Biochemist: The target is uL22, a protein of the large ribosomal subunit, from Eubacteriales. Where does our minibinder sit on it?

Target sequence: MEVYNSKHTKSRKPALLTKAQKKELGIGKDQGKAVLRYARISPRKVKIVMDLIKNKPIDEAYAILRYTPKAASEILFKLLKSAEANATNNNGLNRDNLYVADGFANPGPTLKRVMPRAQGRAYRIRKRTSHITIVVKEKN

Starting binder: SEVERLLERLRELAIMSGDPEDYQILLELYESYEYFKDKSPKVVRYFYEITRAFVEQLEKELAQ

Predicted starting complex, target first:
Amino acid sequence: MEVYNSKHTKSRKPALLTKAQKKELGIGKDQGKAVLRYARISPRKVKIVMDLIKNKPIDEAYAILRYTPKAASEILFKLLKSAEANATNNNGLNRDNLYVADGFANPGPTLKRVMPRAQGRAYRIRKRTSHITIVVKEKN
Amino acid sequence: SEVERLLERLRELAIMSGDPEDYQILLELYESYEYFKDKSPKVVRYFYEITRAFVEQLEKELAQ
């Protein structure tokens, strides 16, 4: 399906497929995908752990996450569980063949926190956030 | 051991960074390594790889 962006069609609906069109074409049925936005962890820390689990069978990925510090891994463990459930329960994929096909973390907003100081002045610190995606697929 | 050397280096870096999250990662790695280090060579290799990755990333951040 192809979409054209033309100046003469500015009132035309954007090229994005609707949910119904995606369902009819079977788009996304070959995978399990889970997305978490506004996760309170830096993208760099997520990337370190994500690189260790990418291209691994999901059982191996779970084992890696169990050994990984919860400060960096708990979000990914929950997100992988969601991606697995989407693959098996929603799209009928075989759990025994699932592997982590893709995963990434994009920067979210930076949150500012107020921190007390001995001088009685509030002090702001920055807390980075991430938008995290995991995709699992069957291995053929 | 190599993992213990990396953990000591990570401790120095986490203190220099001042980010409580980095120090929490260090504490959890140290506790998990002490618990699992006798389980298998694969587990020891895992701790080597992830601790090295955190050390390298933090060294890069602090050098800037």

Structural biologist: It lies against a mostly helical surface. The target offers a hydrophobic patch around Ile48, Leu52, Ile64, Tyr67 and Pro69, bordered by positively charged Arg44 and Lys45, and the binder covers it with its second and third helices. All the structures and rankings we discuss come from computation, with nothing measured. Each variant is compared with the best design so far, the parent sequence.

Biochemist: What does Tyr46Phe do in the binder's third helix?

Structural biologist: It ranks about the same, so the parent sequence stays. Either ring rests against target Ile64 and Tyr67, suggesting that the hydroxyl adds little here. Binder Val43 loses its contact with Tyr67, at no evident cost.

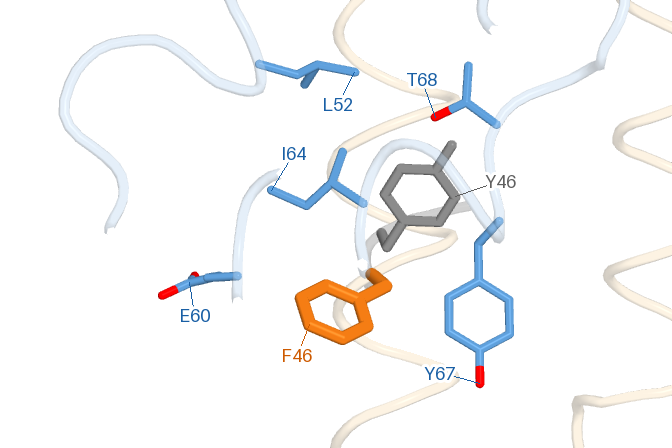
Tyr46Phe is shown with the old side chain gray, the new one orange and target residues, including Ile64 and Tyr67, blue. In every panel, a dashed line is a polar contact in that particular model; the text goes by what most predictions agree on, which may be fewer bonds.

Biochemist: And Ile25Leu together with Tyr46Val?

Structural biologist: That variant ranks lower. In the parent sequence, Ile25 meets target Lys45, while Tyr46 covers target Ile64 and Tyr67. The variant cannot be placed reliably, so its contacts are unknown. Valine may be too short to replace the ring, but either substitution could be responsible.

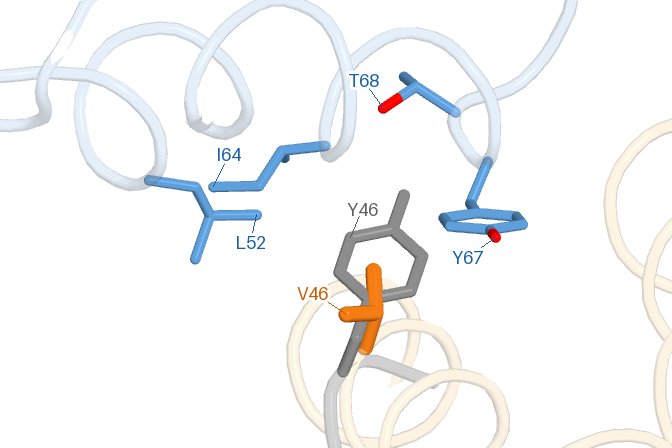
Tyr46Val is shown with target Leu52, Ile64, Tyr67 and Thr68.

Biochemist: How does Phe54Ile fare?

Structural biologist: It is expected to be a weaker binder. Phe54 lies against target Ile48, and with isoleucine there is no dependable model of the complex. Both side chains are hydrophobic, so I infer that the ring's size or shape matters.

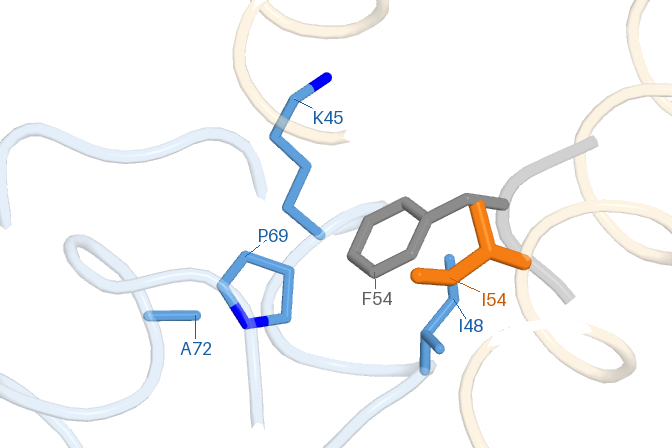
Phe54Ile appears with target Lys45, Ile48, Pro69 and Ala72.

Biochemist: What about Asp19Leu, in a binder loop?

Structural biologist: It ranks lower. Asp19 has no lasting contact with the target and the variant's placement is uncertain, so contacts don't explain this. Aspartate often stabilizes the start of a helix, a role leucine might fail to fill.

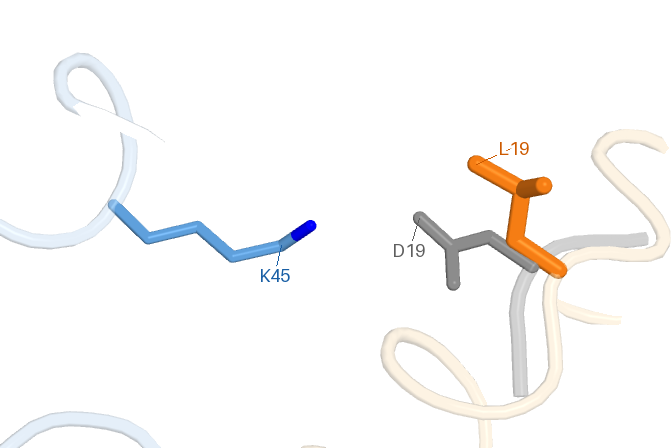
Asp19Leu is overlaid on the parent's pose, with target Lys45.

Biochemist: Suppose the second helix takes Asp22Glu and Leu29Glu.

Structural biologist: The prediction is a weaker binder. Asp22 has no consistent partner in this parent, whereas Leu29 sits against target Pro69. No clear arrangement emerges for the variant. Putting a charge on a nonpolar contact is a plausible cost, although the two substitutions aren't separated.

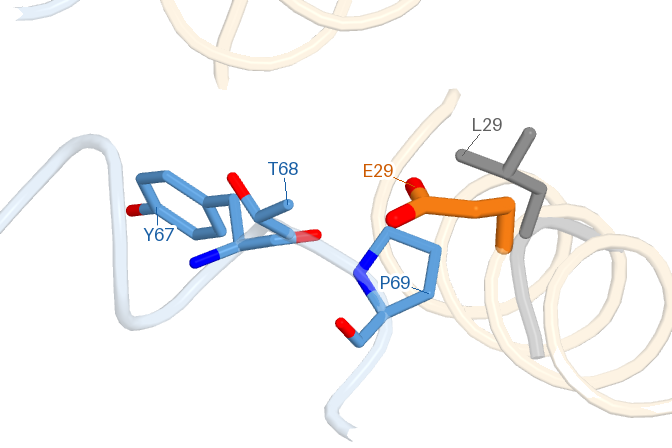
Leu29Glu is overlaid on the parent's pose, with target Tyr67, Thr68 and Pro69.

Biochemist: What happens with Ile25Tyr and Val43Phe?

Structural biologist: This pair ranks below the parent sequence. Ile25 and Val43 touch target Lys45 and Tyr67, respectively, but where the new rings would lie is unclear. Either might crowd a space suited to a compact, branched side chain.

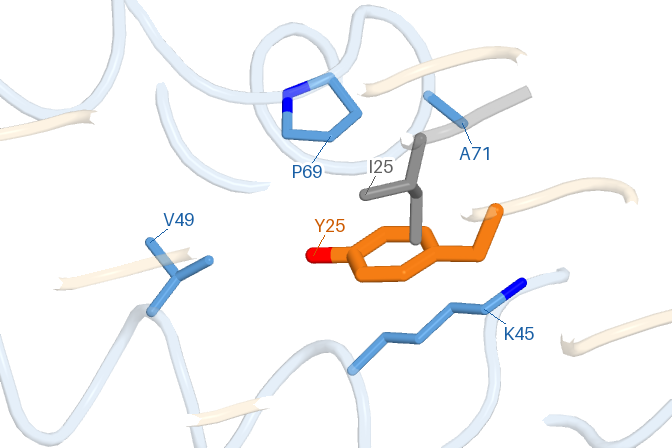
Ile25Tyr is drawn with target Lys45, Val49, Pro69 and Ala71.

Biochemist: And Glu61Asp, near the binder's C terminus?

Structural biologist: The ranking is essentially unchanged, and Glu61 stays. Glutamate both lies along target Arg44 and forms a salt bridge with it. The shorter aspartate keeps only the salt bridge, which suggests that the extra packing matters little.

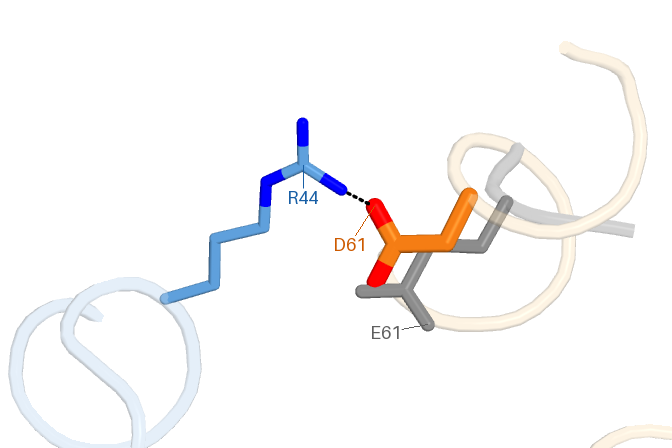
Glu61Asp is shown beside target Arg44.

Biochemist: How do Glu21His and Phe54Leu do together?

Structural biologist: They rank lower. Glu21 rests on target Lys45 and forms salt bridges with it and target Lys127, while Phe54 covers target Ile48. The variant's position is unresolved. Histidine lacks the negative charge and leucine lacks the ring, and either loss could matter.

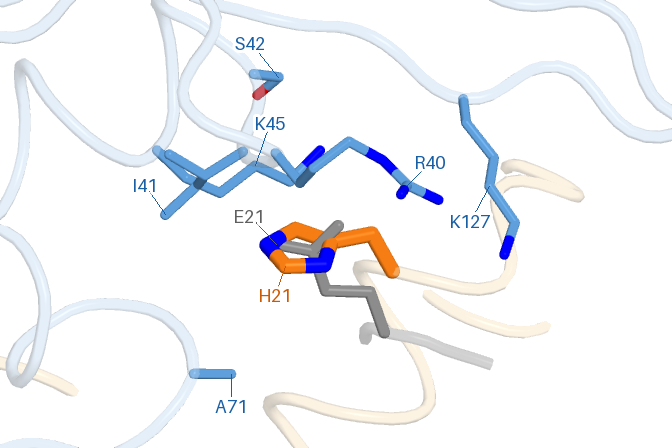
Glu21His appears among target residues including Arg40, Lys45 and Lys127.

Biochemist: What about Phe47Leu with Gln57Asp?

Structural biologist: That variant ranks far higher and becomes the parent sequence. Gln57 touches target Ile48; aspartate keeps that contact and adds packing and a salt bridge with target Arg44, while binder Glu61 loses its own bridge to that arginine. Leu47 only grazes target Tyr67, where Phe47 lies against it. Position 57 may be the better place to pair with Arg44, but neither substitution is tested alone.

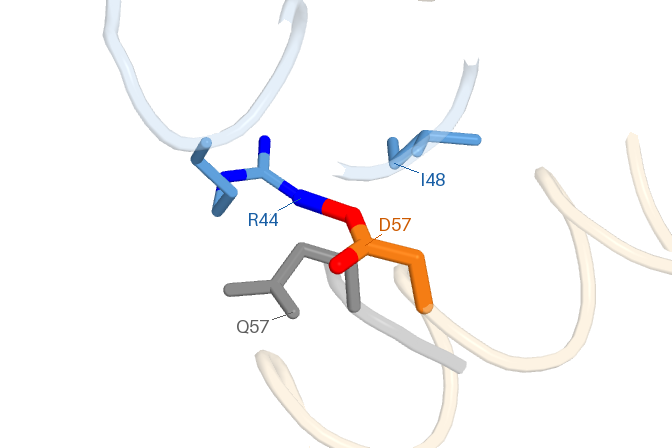
Gln57Asp is shown with target Arg44 and Ile48.

Biochemist: What does Ser32Lys do in the second helix?

Structural biologist: It is expected to be a stronger binder, and it is carried forward. Serine makes no regular contact, whereas lysine reaches target Tyr67. Its long hydrocarbon stem can lie against an aromatic ring, which probably explains the gain.

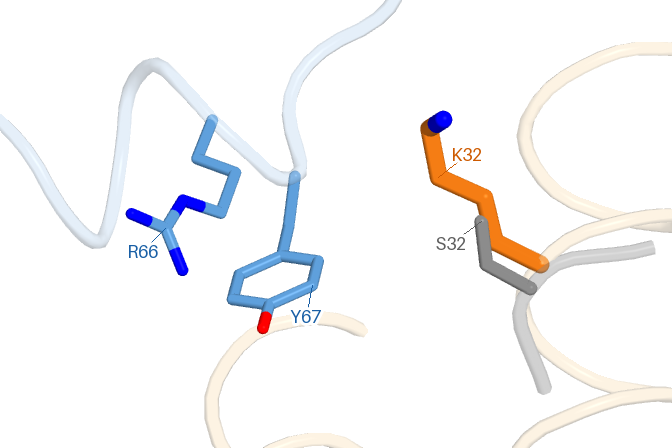
Ser32Lys is drawn with target Arg66 and Tyr67.

Biochemist: And Ala53Ser with Phe54Ser?

Structural biologist: A much weaker binder is predicted. Ala53 and Phe54 cover target Leu52 and Ile48, respectively, and the serine variant has no trustworthy placement. Small polar side chains probably serve this hydrophobic patch poorly. That fits the other variants at position 54, though Ala53Ser may contribute.

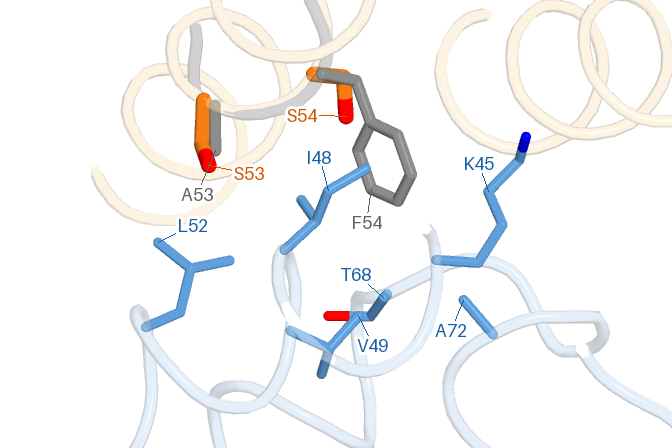
Phe54Ser and Ala53Ser are overlaid on the parent's pose, with target residues including Ile48 and Leu52.

Biochemist: How does Tyr46Met compare?

Structural biologist: It ranks lower. Tyrosine and methionine both touch target Ala63, Ile64 and Tyr67, so the partners alone don't explain it. Since phenylalanine is tolerated and the valine-containing variant ranks lower, I suspect that a flat aromatic ring fits best.

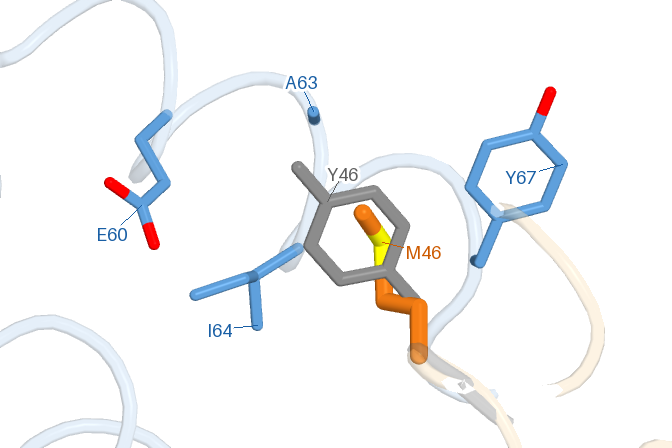
Tyr46Met appears with target Glu60, Ala63, Ile64 and Tyr67.

Biochemist: What comes of Ile15Glu and Ser40Asp?

Structural biologist: They leave the ranking about level, and neither is kept. Position 15 is in the binder's first helix and position 40 is in a loop. Neither engages the target steadily before or after, so the added charges apparently find no partner.

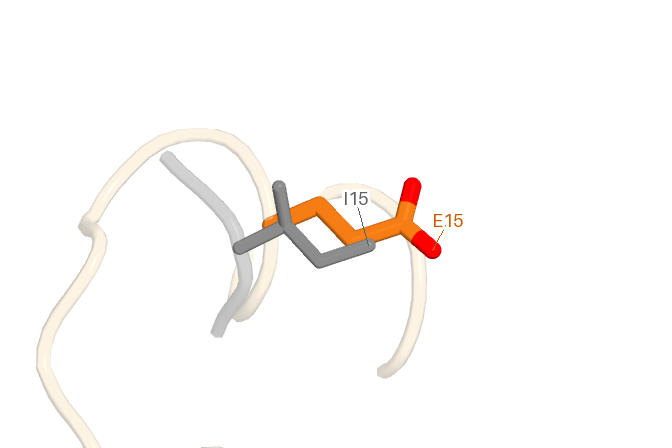
Ile15Glu is shown with no target residue near enough to draw.

Biochemist: And Leu26Trp with Glu49Met?

Structural biologist: This variant ranks higher, and both substitutions enter the parent sequence. Glu49 hardly reaches target Leu52, while methionine settles against both Leu52 and Ile64. A flexible nonpolar chain should suit those residues better than a carboxylate does. Position 26 has no persistent target contact with either side chain, but an indirect contribution from tryptophan remains possible.

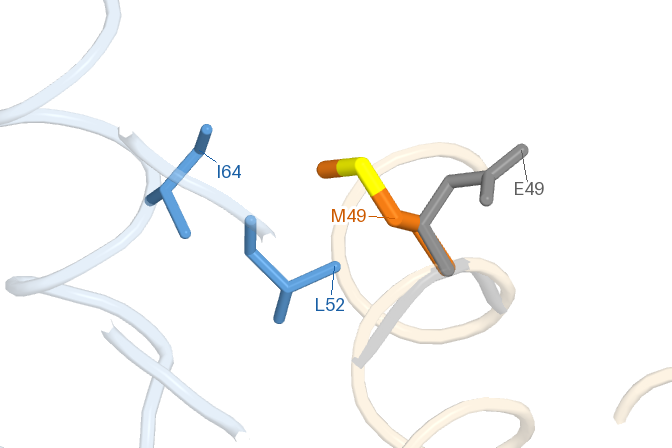
Glu49Met is shown with target Leu52 and Ile64.

Biochemist: What about Glu34Met and Val43Ile?

Structural biologist: There is no appreciable change in rank, so the parent sequence stands. Position 34 makes no sustained contact in either form, and isoleucine meets target Tyr67 as valine does. Position 43 seems to tolerate a little extra bulk without benefiting.

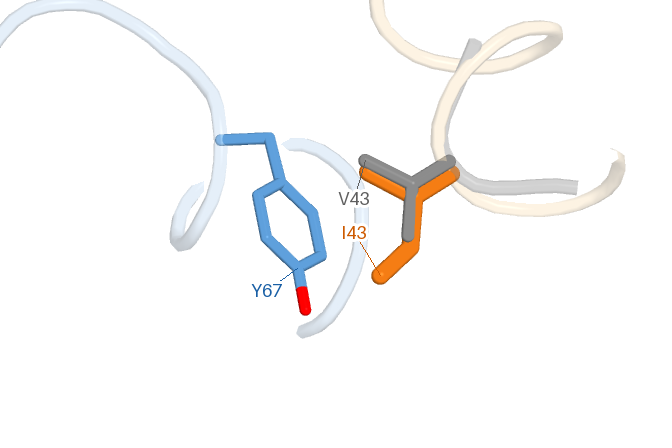
Val43Ile is drawn beside target Tyr67.

Biochemist: How do Val43Phe and Ile50Phe fare?

Structural biologist: They rank far lower. The binder sits differently, although position 43 still touches target Tyr67. Ile50 nestles among target Ile64, Tyr67 and Thr68, whereas Phe50 meets target Val49, Pro69 and Ala72. The ring may be too large for the original space, but Val43Phe also occurs in another lower-ranking pair and could share the blame.

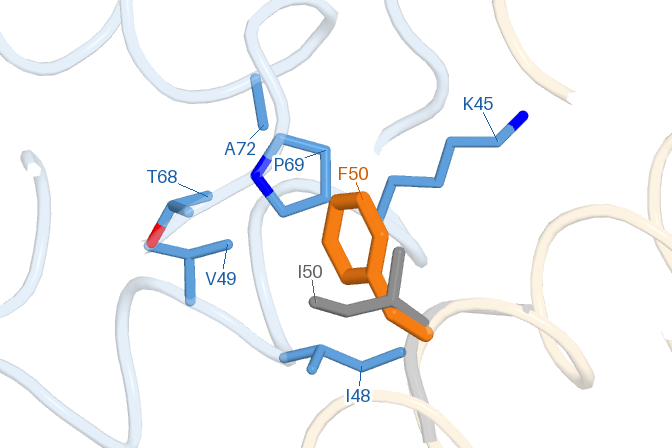
Ile50Phe is shown with the old binder laid onto the new pose, near target residues including Val49, Pro69 and Ala72.

Biochemist: And Asp22Pro with Val43Met?

Structural biologist: That is expected to be a far weaker binder. In this parent, Asp22 forms a salt bridge with target Lys45, which proline loses. Binder Glu21 also leaves target Lys45 and Ala71 to pair with Lys70, and binder Phe54 picks up target Thr68 and Lys70. Met43 keeps valine's contact with target Tyr67. Lost charge pairing or a proline-distorted second helix could explain the drop, though methionine's part isn't isolated.

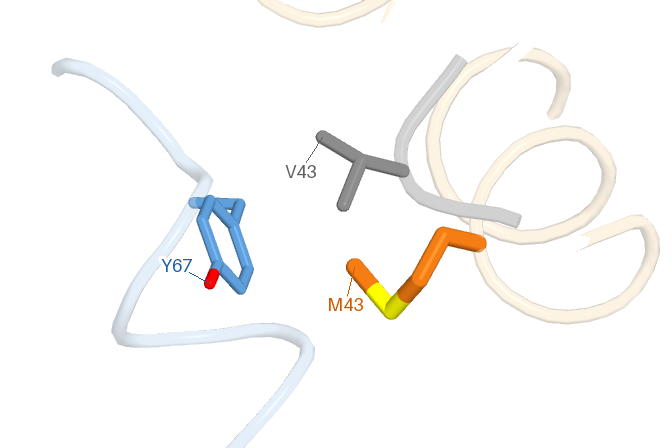
Val43Met appears beside target Tyr67.

Biochemist: Which design ranks highest overall?

Structural biologist: The one carrying Leu26Trp, Ser32Lys, Phe47Leu, Glu49Met and Gln57Asp. It ranks far above the start, and its interface is predicted with confidence.

Final binder: SEVERLLERLRELAIMSGDPEDYQIWLELYEKYEYFKDKSPKVVRYLYMITRAFVEDLEKELAQ

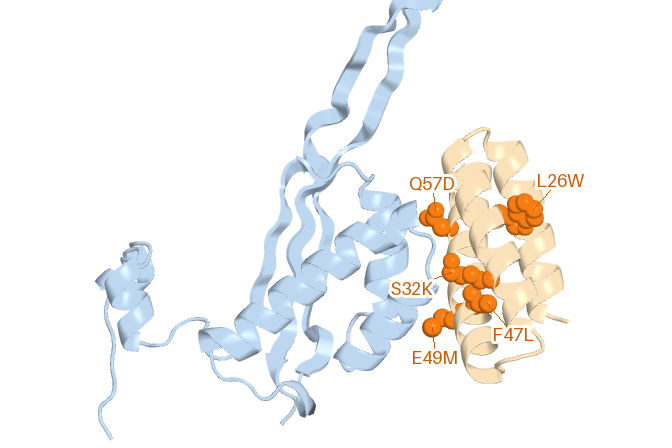
The final complex is shown with the target pale blue, the binder pale orange and side chains that differ from the start as orange spheres.

Biochemist: So what does this target want from a binder?

Structural biologist: The predictions favor a hydrophobic center on the binder's third helix. That means an aromatic ring at 46 against target Ile64 and Tyr67, isoleucine at 50 beside it, and phenylalanine at 54 on target Ile48. Binder Met49 and Ala53 extend this nonpolar cover to target Leu52.

On the second helix, Ile25 and Leu29 lie against target Pro69, Glu28 hydrogen-bonds to the backbone of target Lys70, and the long Lys32 joins binder Phe36 and Val43 around target Tyr67. At the edge, acidic side chains are favored where they meet a positive partner: Glu21 and Asp22 with target Lys45, and Asp57 with target Arg44.

The predictions argue against losing the ring at 46 or 54, or replacing loop Asp19 with leucine. Less certainly, because these substitutions come in pairs, they also disfavor polar side chains at 29 and 53, bulky rings at 25, 43 and 50, loss of the acid at 21, and proline at 22.